Changing a nanobody against a Pseudomonas DUF2141 protein

The target is a DUF2141 domain-containing protein from Pseudomonas sp. TTU2014-080ASC, possibly just one domain of it: MGRQSYAGDVLVTVEGIQATATLYGALVNSTSGDWAQPALQVSRNEGETLHFADVPAGEYAIQVFQDLNGNAELDQSRRGVPLEPVGFSGNPSLFNGKPSADKARFEHGSADTQVSIRLRQPKKRN

The starting binder is a nanobody of 116 residues: EVQLVESGGGLVQAGGSLRLFCAASGFTLSNDSTAWLRQAPGKRREWVALINRDGKTYYADSVKDRFTISRDNAKNTVSLQMNSLKPEDTAIYFCARSEGITKQLWGQGTQVTVSS

Co-folded model of the target and the binder:
């Protein structure tokens, strides 16, 4: 039996994957509401899950995308519309575009936290 | 052309103070959020403090009330005032900004060593 640790893992299950591509996720502090901060951790996987290790207790937000062309960046149109699948913790509405980080906020304690994130697919043109 | 350079690190006794500086070239700091992070030997890099574009500040619980992040727009610098330093504050300190979801711009880091 060991001493108490306040740093558990954050385990993400990503839903709505339709193509084989690398999944990226970035963990940020959610209190500022701003995604334009340095990520605390970045995770990548070829599968359906992302893993963030030893995360201190606190409030966070996660954004994910599938990197369809292998450039490790979220591709966007000239107007800033994602051209690759994206998702955010808490699964907020994307009707009005990218939510602020506080809309994707979740709480993480000292134990492992499970987060489910649904990808929104880019609109396909026929 | 876009760089962050940290300075001001050194050796200091416990209970002492130190001021770190982060100078930006090739971009204007007030247009972005700037963070201080640190990495102690054998540990993961952890965030320390953040100042966002509108000047609001945020701190890790471990440094709250001892550290102060501030920005000098005229000099295009961000600083970290560290008071009441403890041996566990010993680390390499980095300033950083986001360049994208998966990419960060980091400085080279500045060593802070707090002796007992």
């Amino acid at each position: 039996m060991g001493r108490q640790s306040y740093a558990g893992d954050v385990l993400v299950t990503v839903e709505g994957i339709q193509a084989t591509a690398t999944l990226y996720g970035a963990l940020v502090n959610s209190t500022s509401g701003d995604w334009a901060q340095p990520a605390l951790q970045v995770s990548r996987n070829e599968g359906e899950t992302l893993h963030f290790a030893d995360v201190p207790a606190g409030e966070y937000a996660i954004q994910v995308f599938q990197d369809l062309n292998g450039n490790a960046e979220l591709d966007q149109s000239r107007r800033g519309v994602p051209l690759e699948p994206v998702g955010f913790s808490g699964n907020p509405s994307l009707f009005n575009g990218k939510p602020s980080a506080d809309k994707a906020r979740f709480e993480h304690g000292s134990a492992d936290t499970q987060v489910s994130i649904r990808l929104r697919q880019p609109k396909k043109r026929n | 052309e876009v760089q962050l350079v940290e300075s001001g690190g050194g050796l200091v006794q416990a209970g002492g103070s130190l001021r770190l500086f982060c100078a930006a070239s090739g971009f204007t700091l007030s247009n972005d959020s700037t963070a201080w992070l640190r990495q102690a030997p054998g540990k993961r890099r952890e965030w320390v403090a953040l100042i966002n574009r509108d000047g609001k500040t945020y701190y890790a619980d471990s440094v709250k009330d001892r550290f102060t992040i501030s920005r000098d727009n005229a000099k295009n610098t961000v600083s970290l005032q560290m008071n009441s330093l403890k041996p566990e504050d010993t680390a390499i300190y980095f300033c950083a900004r986001s360049e994208g979801i998966t990419k960060q711009l980091w400085g080279q880091g500045t060593q802070v060593t707090v002796s007992s």

The site centres on a target loop running from Thr31 to Ala39. Nearby are strand residues, including Tyr24, Leu40, Val42, Gln63 and Phe65, and other loops carrying Asp54, Ala72 and Leu74. At the start, the binder's CDR1 and CDR2 lie along the central loop, CDR3 reaches from that loop to the strands, and framework Arg44 forms a salt bridge with target Asp54. Residues are numbered sequentially along each chain, with no antibody scheme.

All structures and outcomes here are computed, so a better design means a better predicted interface, untested by experiment. Each variant is made from, and compared with, the best design so far, called the working design.

1. What happens on changing binder arginine 97 to lysine, at a CDR3 position that only grazes target Pro38? The change is predicted to be beneficial. Lysine keeps the positive charge on a slimmer side chain and brushes Pro38 just as lightly, so the contacts do not explain the gain. Lys97 enters the working design.

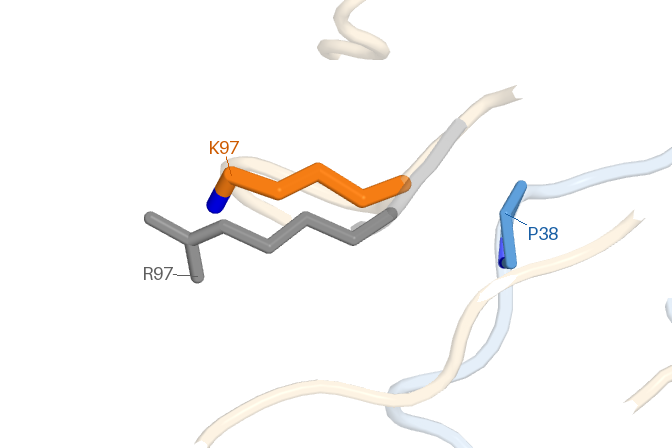
Binder arginine 97 to lysine beside target Pro38, with the old side chain gray, the new one orange and target residues blue, as in all the close-ups. Each close-up shows one of several predicted models, with close polar atoms joined by dashes; the description keeps to bonds found in a majority of the models.

2. Binder Ala35, in CDR1, rests its methyl group against target Pro38, so how does alanine 35 to tyrosine fare? The modelled interface deteriorates sharply, and the variant cannot be placed on the target with confidence. Aromatic rings often stack well on proline, but they need room, and Pro38 probably sits too close here to admit one. Alanine stays.

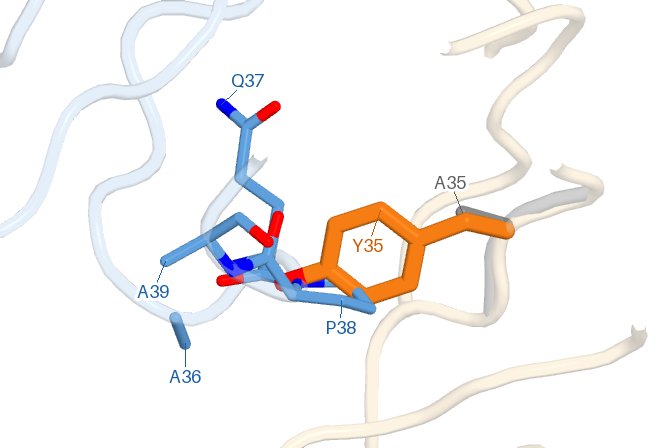
Binder alanine 35 to tyrosine, laid onto the earlier design's pose, with target Ala36, Gln37, Pro38 and Ala39.

3. And what of alanine 35 to lysine, which sets a flexible, charged chain at the same contact with target Pro38? This is predicted to be very harmful, again leaving no reliable binding arrangement. Lysine can bend, but it is still much longer than alanine, and burying its charge against a proline would be costly. Size is the likeliest problem common to both replacements.

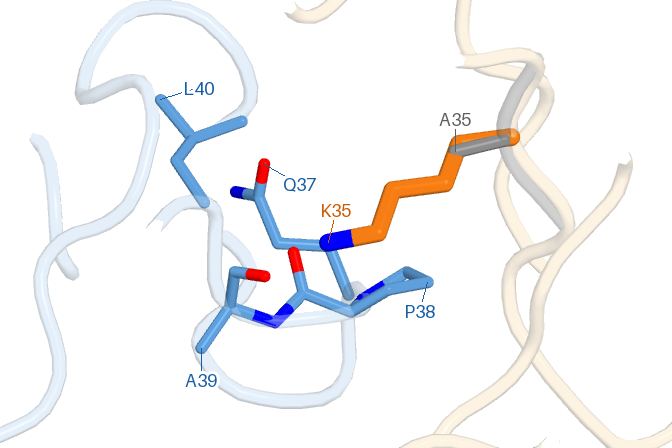
Binder alanine 35 to lysine, laid onto the earlier design's pose, with target Gln37, Pro38, Ala39 and Leu40.

4. In CDR3, binder Ile101 lies against target Gln63, Phe65 and Leu74; what does isoleucine 101 to methionine do? It is predicted to be deleterious. Methionine keeps Gln63 and Phe65 and reaches target Gly25, Ala26 and Val64, but it leaves Leu74, and the salt bridge from binder Arg53 to target Asp34 disappears. Touching more residues need not mean fitting better: the compact, branched isoleucine may match this largely nonpolar patch more closely. It remains in place.

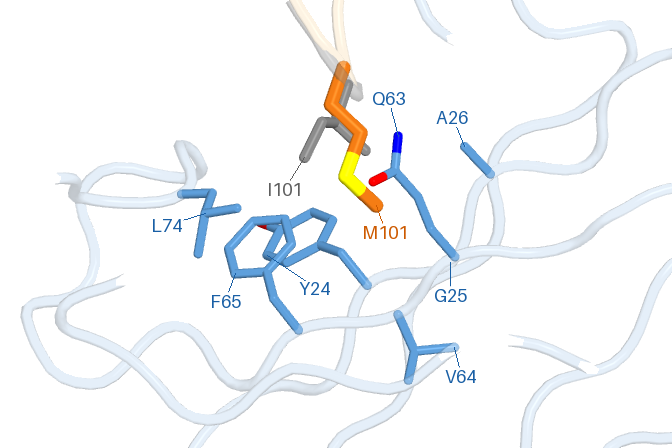
Binder isoleucine 101 to methionine, with target Gly25, Ala26, Gln63, Val64, Phe65 and Leu74.

5. Binder Ser33, in CDR1, makes a hydrogen bond to target Asp34, so what follows from serine 33 to proline? The modelled interface improves. Proline gives up that bond and settles against target Ala36, while binder Trp47 loses its contact with target Leu40. An exposed hydrogen bond is often worth little, since water can replace it, whereas the proline ring offers a nonpolar surface and may steady the CDR1 backbone. Pro33 joins Lys97 in the working design.

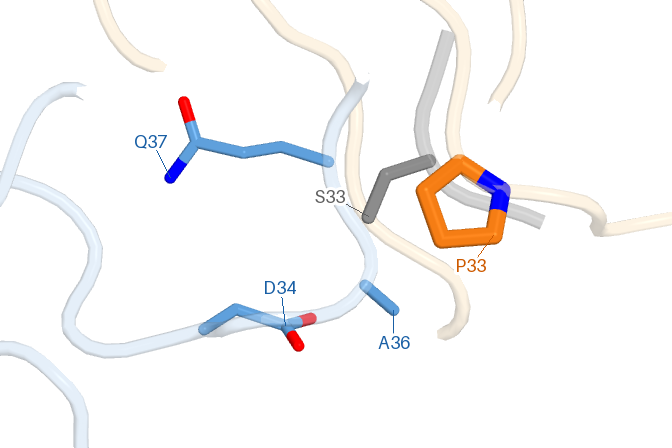
Binder serine 33 to proline, with target Asp34, Ala36 and Gln37.

6. What if the binder takes proline 33 to asparagine, alanine 35 to methionine and asparagine 52 to valine together? Pro33 touches target Ala36, Ala35 meets Pro38, and Asn52 in CDR2 only skims Ser32 and Asp34. The combination is predicted to be strongly deleterious, and its position on the target is uncertain. Methionine at 35 is a suspect, given the earlier large residues there, but the effects cannot be separated. None of the changes is kept.

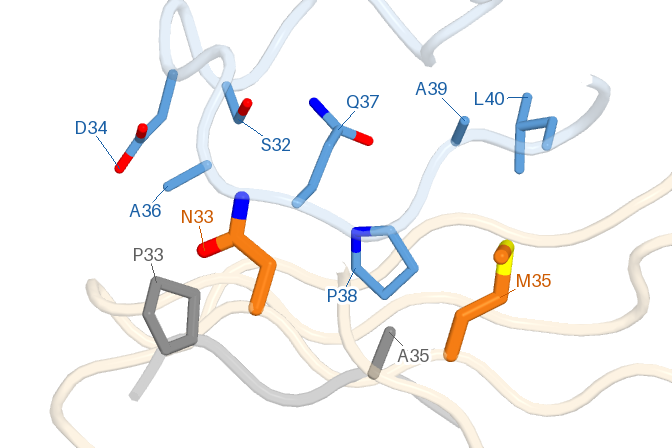
Binder proline 33 to asparagine and alanine 35 to methionine, with target Ser32, Asp34, Ala36, Gln37 and Pro38.

7. How does the binder respond to leucine 50 to glycine, tyrosine 58 to arginine and alanine 96 to aspartate? All the old residues lie on the target's central loop: Leu50 on Gln37, Tyr58 on Thr31 and Ser32, and Ala96 on Pro38. The variant is predicted to be highly harmful, and no dependable complex emerges. Glycine removes a packing side chain, arginine replaces a ring with a charged chain, and aspartate brings a charge up to a proline. Any of these could be responsible, and the working design stands.

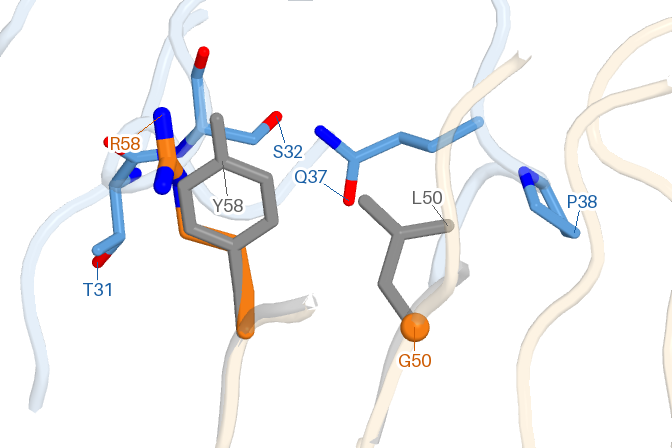
Binder tyrosine 58 to arginine and leucine 50 to glycine, laid onto the earlier design's pose, with target Thr31, Ser32, Gln37 and Pro38.

8. What comes of tyrosine 58 to aspartate, isoleucine 101 to leucine and glutamine 104 to glutamate in the binder? Tyr58 covers target Thr31 and Ser32, and Ile101 meets Gln63, Phe65 and Leu74. Gln104 lies against Pro38 and Ala39 and hydrogen-bonds to the Ala39 backbone. The modelled interface deteriorates badly, to the point that its geometry cannot be trusted. Aspartate lacks the ring, leucine branches differently, and glutamate loses the amide's ability to donate a hydrogen bond. The blame cannot be assigned, and all are dropped.

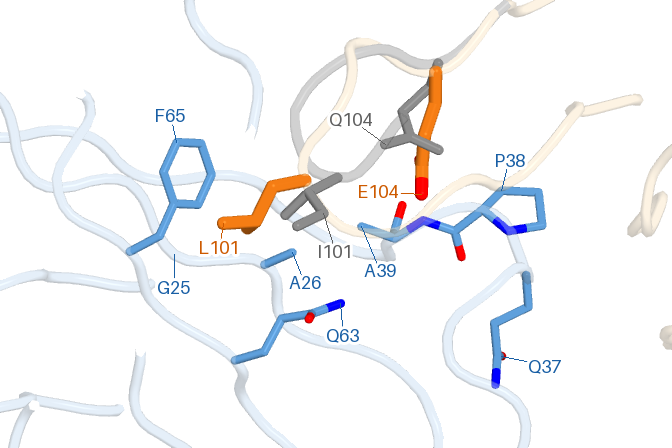
Binder isoleucine 101 to leucine and glutamine 104 to glutamate, laid onto the earlier design's pose, with target Pro38, Ala39, Gln63 and Phe65.

9. With binder Pro33 resting on target Ala36, what is the effect of proline 33 to glycine alone? It is predicted to be very deleterious. Glycine forms a backbone-to-backbone hydrogen bond with Ala36, and binder Trp47 and Ser98 gain contact with target Leu40 and Gln37 respectively, but binder Arg44 loses its salt bridge to target Asp54. With proline ahead of both serine and glycine, a reasonable inference is that this position rewards a stiff backbone and nonpolar packing over a hydrogen bond. Proline is retained.

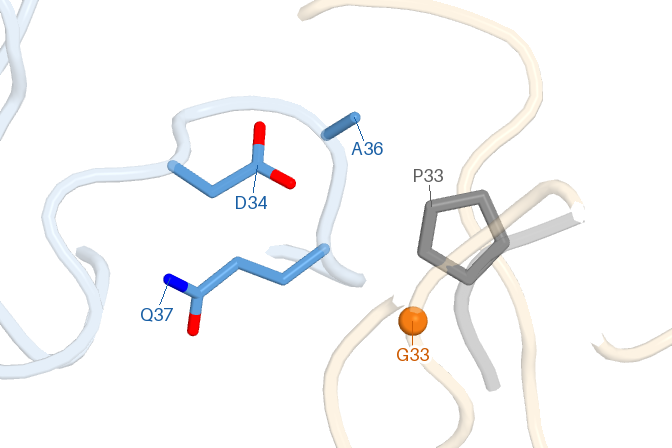
Binder proline 33 to glycine, with target Asp34, Ala36 and Gln37.

10. Binder Ser98, in CDR3, makes only glancing contact with target Ala36, Gln37 and Pro38; how does serine 98 to arginine turn out? The modelled interface deteriorates greatly. Arginine hydrogen-bonds to the backbone of target Trp35 and Gln37 and lies against Ala36 and Pro38. Elsewhere, binder Arg44 loses its salt bridge to target Asp54, and binder Thr102 parts from target Val42. In this setting, making room for the long side chain may shift the rest of the binder. The variant is set aside.

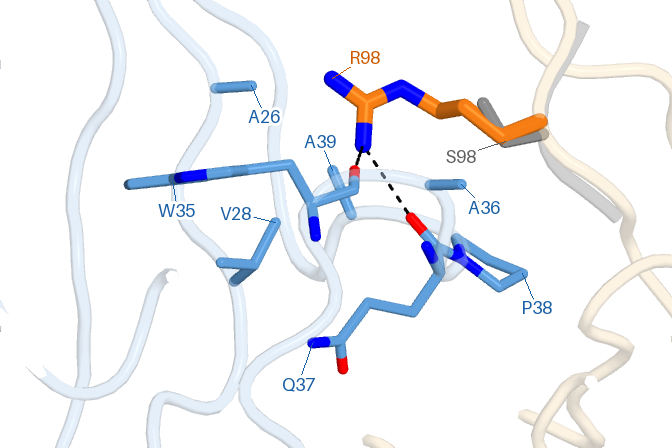
Binder serine 98 to arginine, with target Trp35, Ala36, Gln37 and Pro38.

11. What about binder tyrosine 58 to isoleucine, where the CDR2 ring covers target Thr31 and Ser32? The change is predicted to be harmful. Isoleucine touches the same residues, and binder Pro33 and Trp47 even pick up contacts with target Gln37 and Leu40, so the contacts alone do not account for the decline. A broad ring with a hydroxyl may suit these small polar residues better than a branched hydrocarbon does. Tyrosine stays.

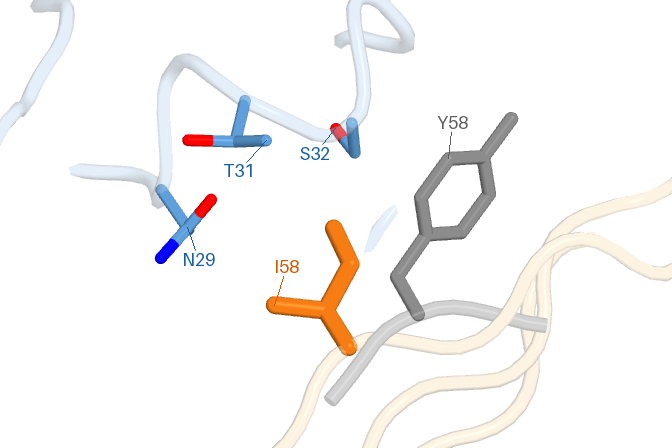
Binder tyrosine 58 to isoleucine, with target Asn29, Thr31 and Ser32.

12. Binder Thr102 sits against target Tyr24, Val42 and Phe65 and hydrogen-bonds to the backbone of Ala72, so what does threonine 102 to serine bring? The modelled interface deteriorates. Serine keeps the hydrogen bond and Tyr24 but loses Val42 and Phe65, while binder Pro33 gains target Gln37. The two amino acids differ by just a methyl group, which suggests that this methyl supplies useful nonpolar packing. The working design keeps threonine.

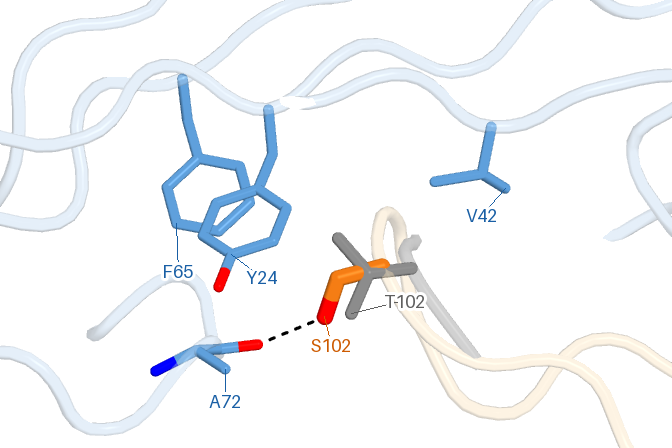
Binder threonine 102 to serine, with target Tyr24, Val42, Phe65 and Ala72.

13. Back where the binder's alanine meets target Pro38, how does alanine 35 to valine, a modest increase in size, compare? It is predicted to be deleterious, though less so than tyrosine or lysine. Valine still touches Pro38, and binder Pro33 gains target Gln37, but binder Gln104 loses both its packing on target Ala39 and its hydrogen bond to that backbone. Even this much extra bulk seems to nudge the target loop away from CDR3. Alanine is kept.

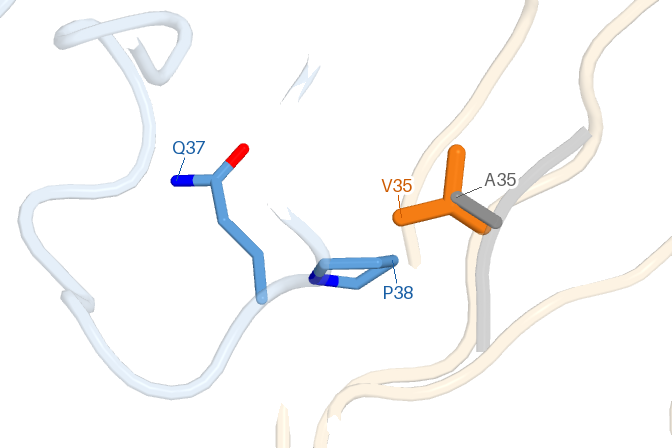
Binder alanine 35 to valine, with target Gln37 and Pro38.

14. What does binder threonine 102 to tyrosine do, at the position that touches target Tyr24, Val42 and Phe65 and bonds to the Ala72 backbone? The swap is predicted to be harmful. Tyrosine keeps Tyr24 and Val42 and extends to target Ser43 and Arg44, and binder Pro33 again gains target Gln37, but Phe65 and the hydrogen bond are lost. Serine holds the bond with less packing, and tyrosine packs without the bond, so threonine probably wins by doing both. It stays.

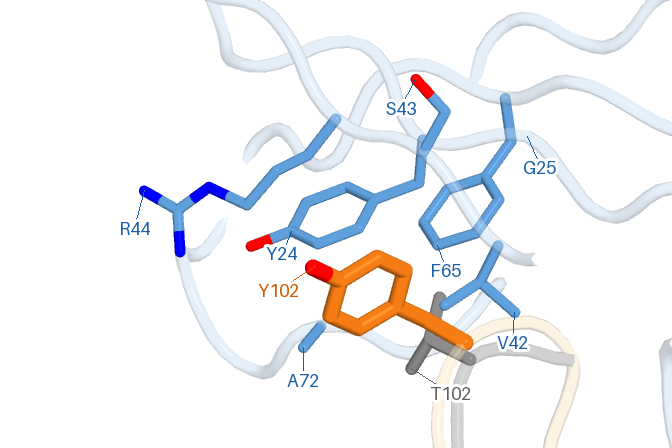
Binder threonine 102 to tyrosine, with target Tyr24, Val42, Ser43, Arg44, Phe65 and Ala72.

15. What results from combining aspartate 54 to glutamate, serine 98 to arginine and glycine 100 to threonine in the binder? Its Asp54 and Gly100 have no consistent contact with the target, and Ser98 grazes target Ala36, Gln37 and Pro38. Together the changes are predicted to be helpful, and all are carried forward. Glu54 and Thr100 also lack consistent contact. Arg98 bonds to the backbone of target Trp35 and rests on Ala36, although it lies near the like charge of target Lys98. Binder Arg44 again loses its salt bridge, but this time Thr102 holds on to target Val42. Since arginine alone does poorly, one or both companion changes evidently matter. Thr100 might shape CDR3 to accommodate it, but no variant isolates that effect.

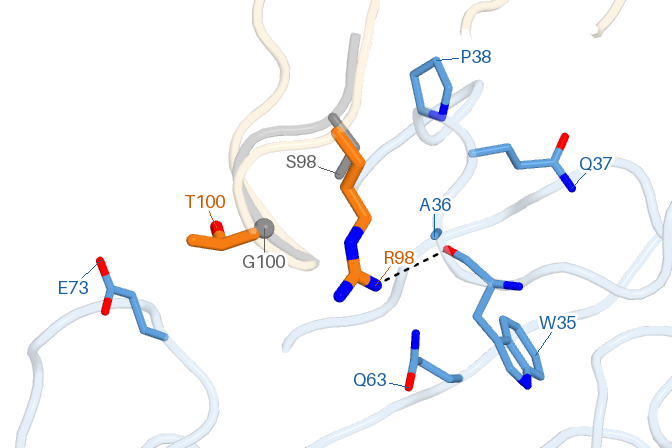
Binder serine 98 to arginine and glycine 100 to threonine, with target Trp35, Ala36, Gln37, Pro38, Gln63 and Glu73.

That variant is the best overall, with a confidently modelled interface predicted to be far better than the starting one. It differs from the start by Pro33, Glu54, Lys97, Arg98 and Thr100: EVQLVESGGGLVQAGGSLRLFCAASGFTLSNDPTAWLRQAPGKRREWVALINREGKTYYADSVKDRFTISRDNAKNTVSLQMNSLKPEDTAIYFCAKRETITKQLWGQGTQVTVSS

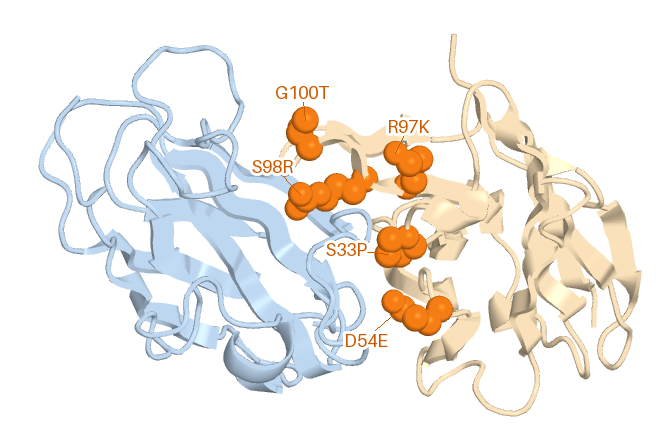
The whole final complex, with the target pale blue, the binder pale orange and the side chains that differ from the start as orange spheres.

What, then, does this target want from a binder? Along its central loop, the predictions favor a close fit: a rigid proline at binder position 33 against target Ala36, a small alanine at 35 against Pro38, and tyrosine at 58 over Thr31 and Ser32. Binder Leu50 on target Gln37, Ala96 on Pro38 and Gln104 bonded to the Ala39 backbone complete this surface, though each is changed only in combination, so its individual importance is unknown.

On the neighbouring patch, the predictions favor compact, branched side chains. Binder Ile101 fits target Gln63, Phe65 and Leu74, while Thr102 both packs against Tyr24, Val42 and Phe65 and bonds to the Ala72 backbone. Lysine is preferred to arginine at binder position 97, for no evident reason, and Arg98 is favored only in the company of Glu54 and Thr100. The salt bridge to target Asp54 appears dispensable. The predictions argue against larger residues at binder position 35, glycine at 33, isoleucine at 58, methionine at 101, and either shrinking or enlarging the threonine at 102.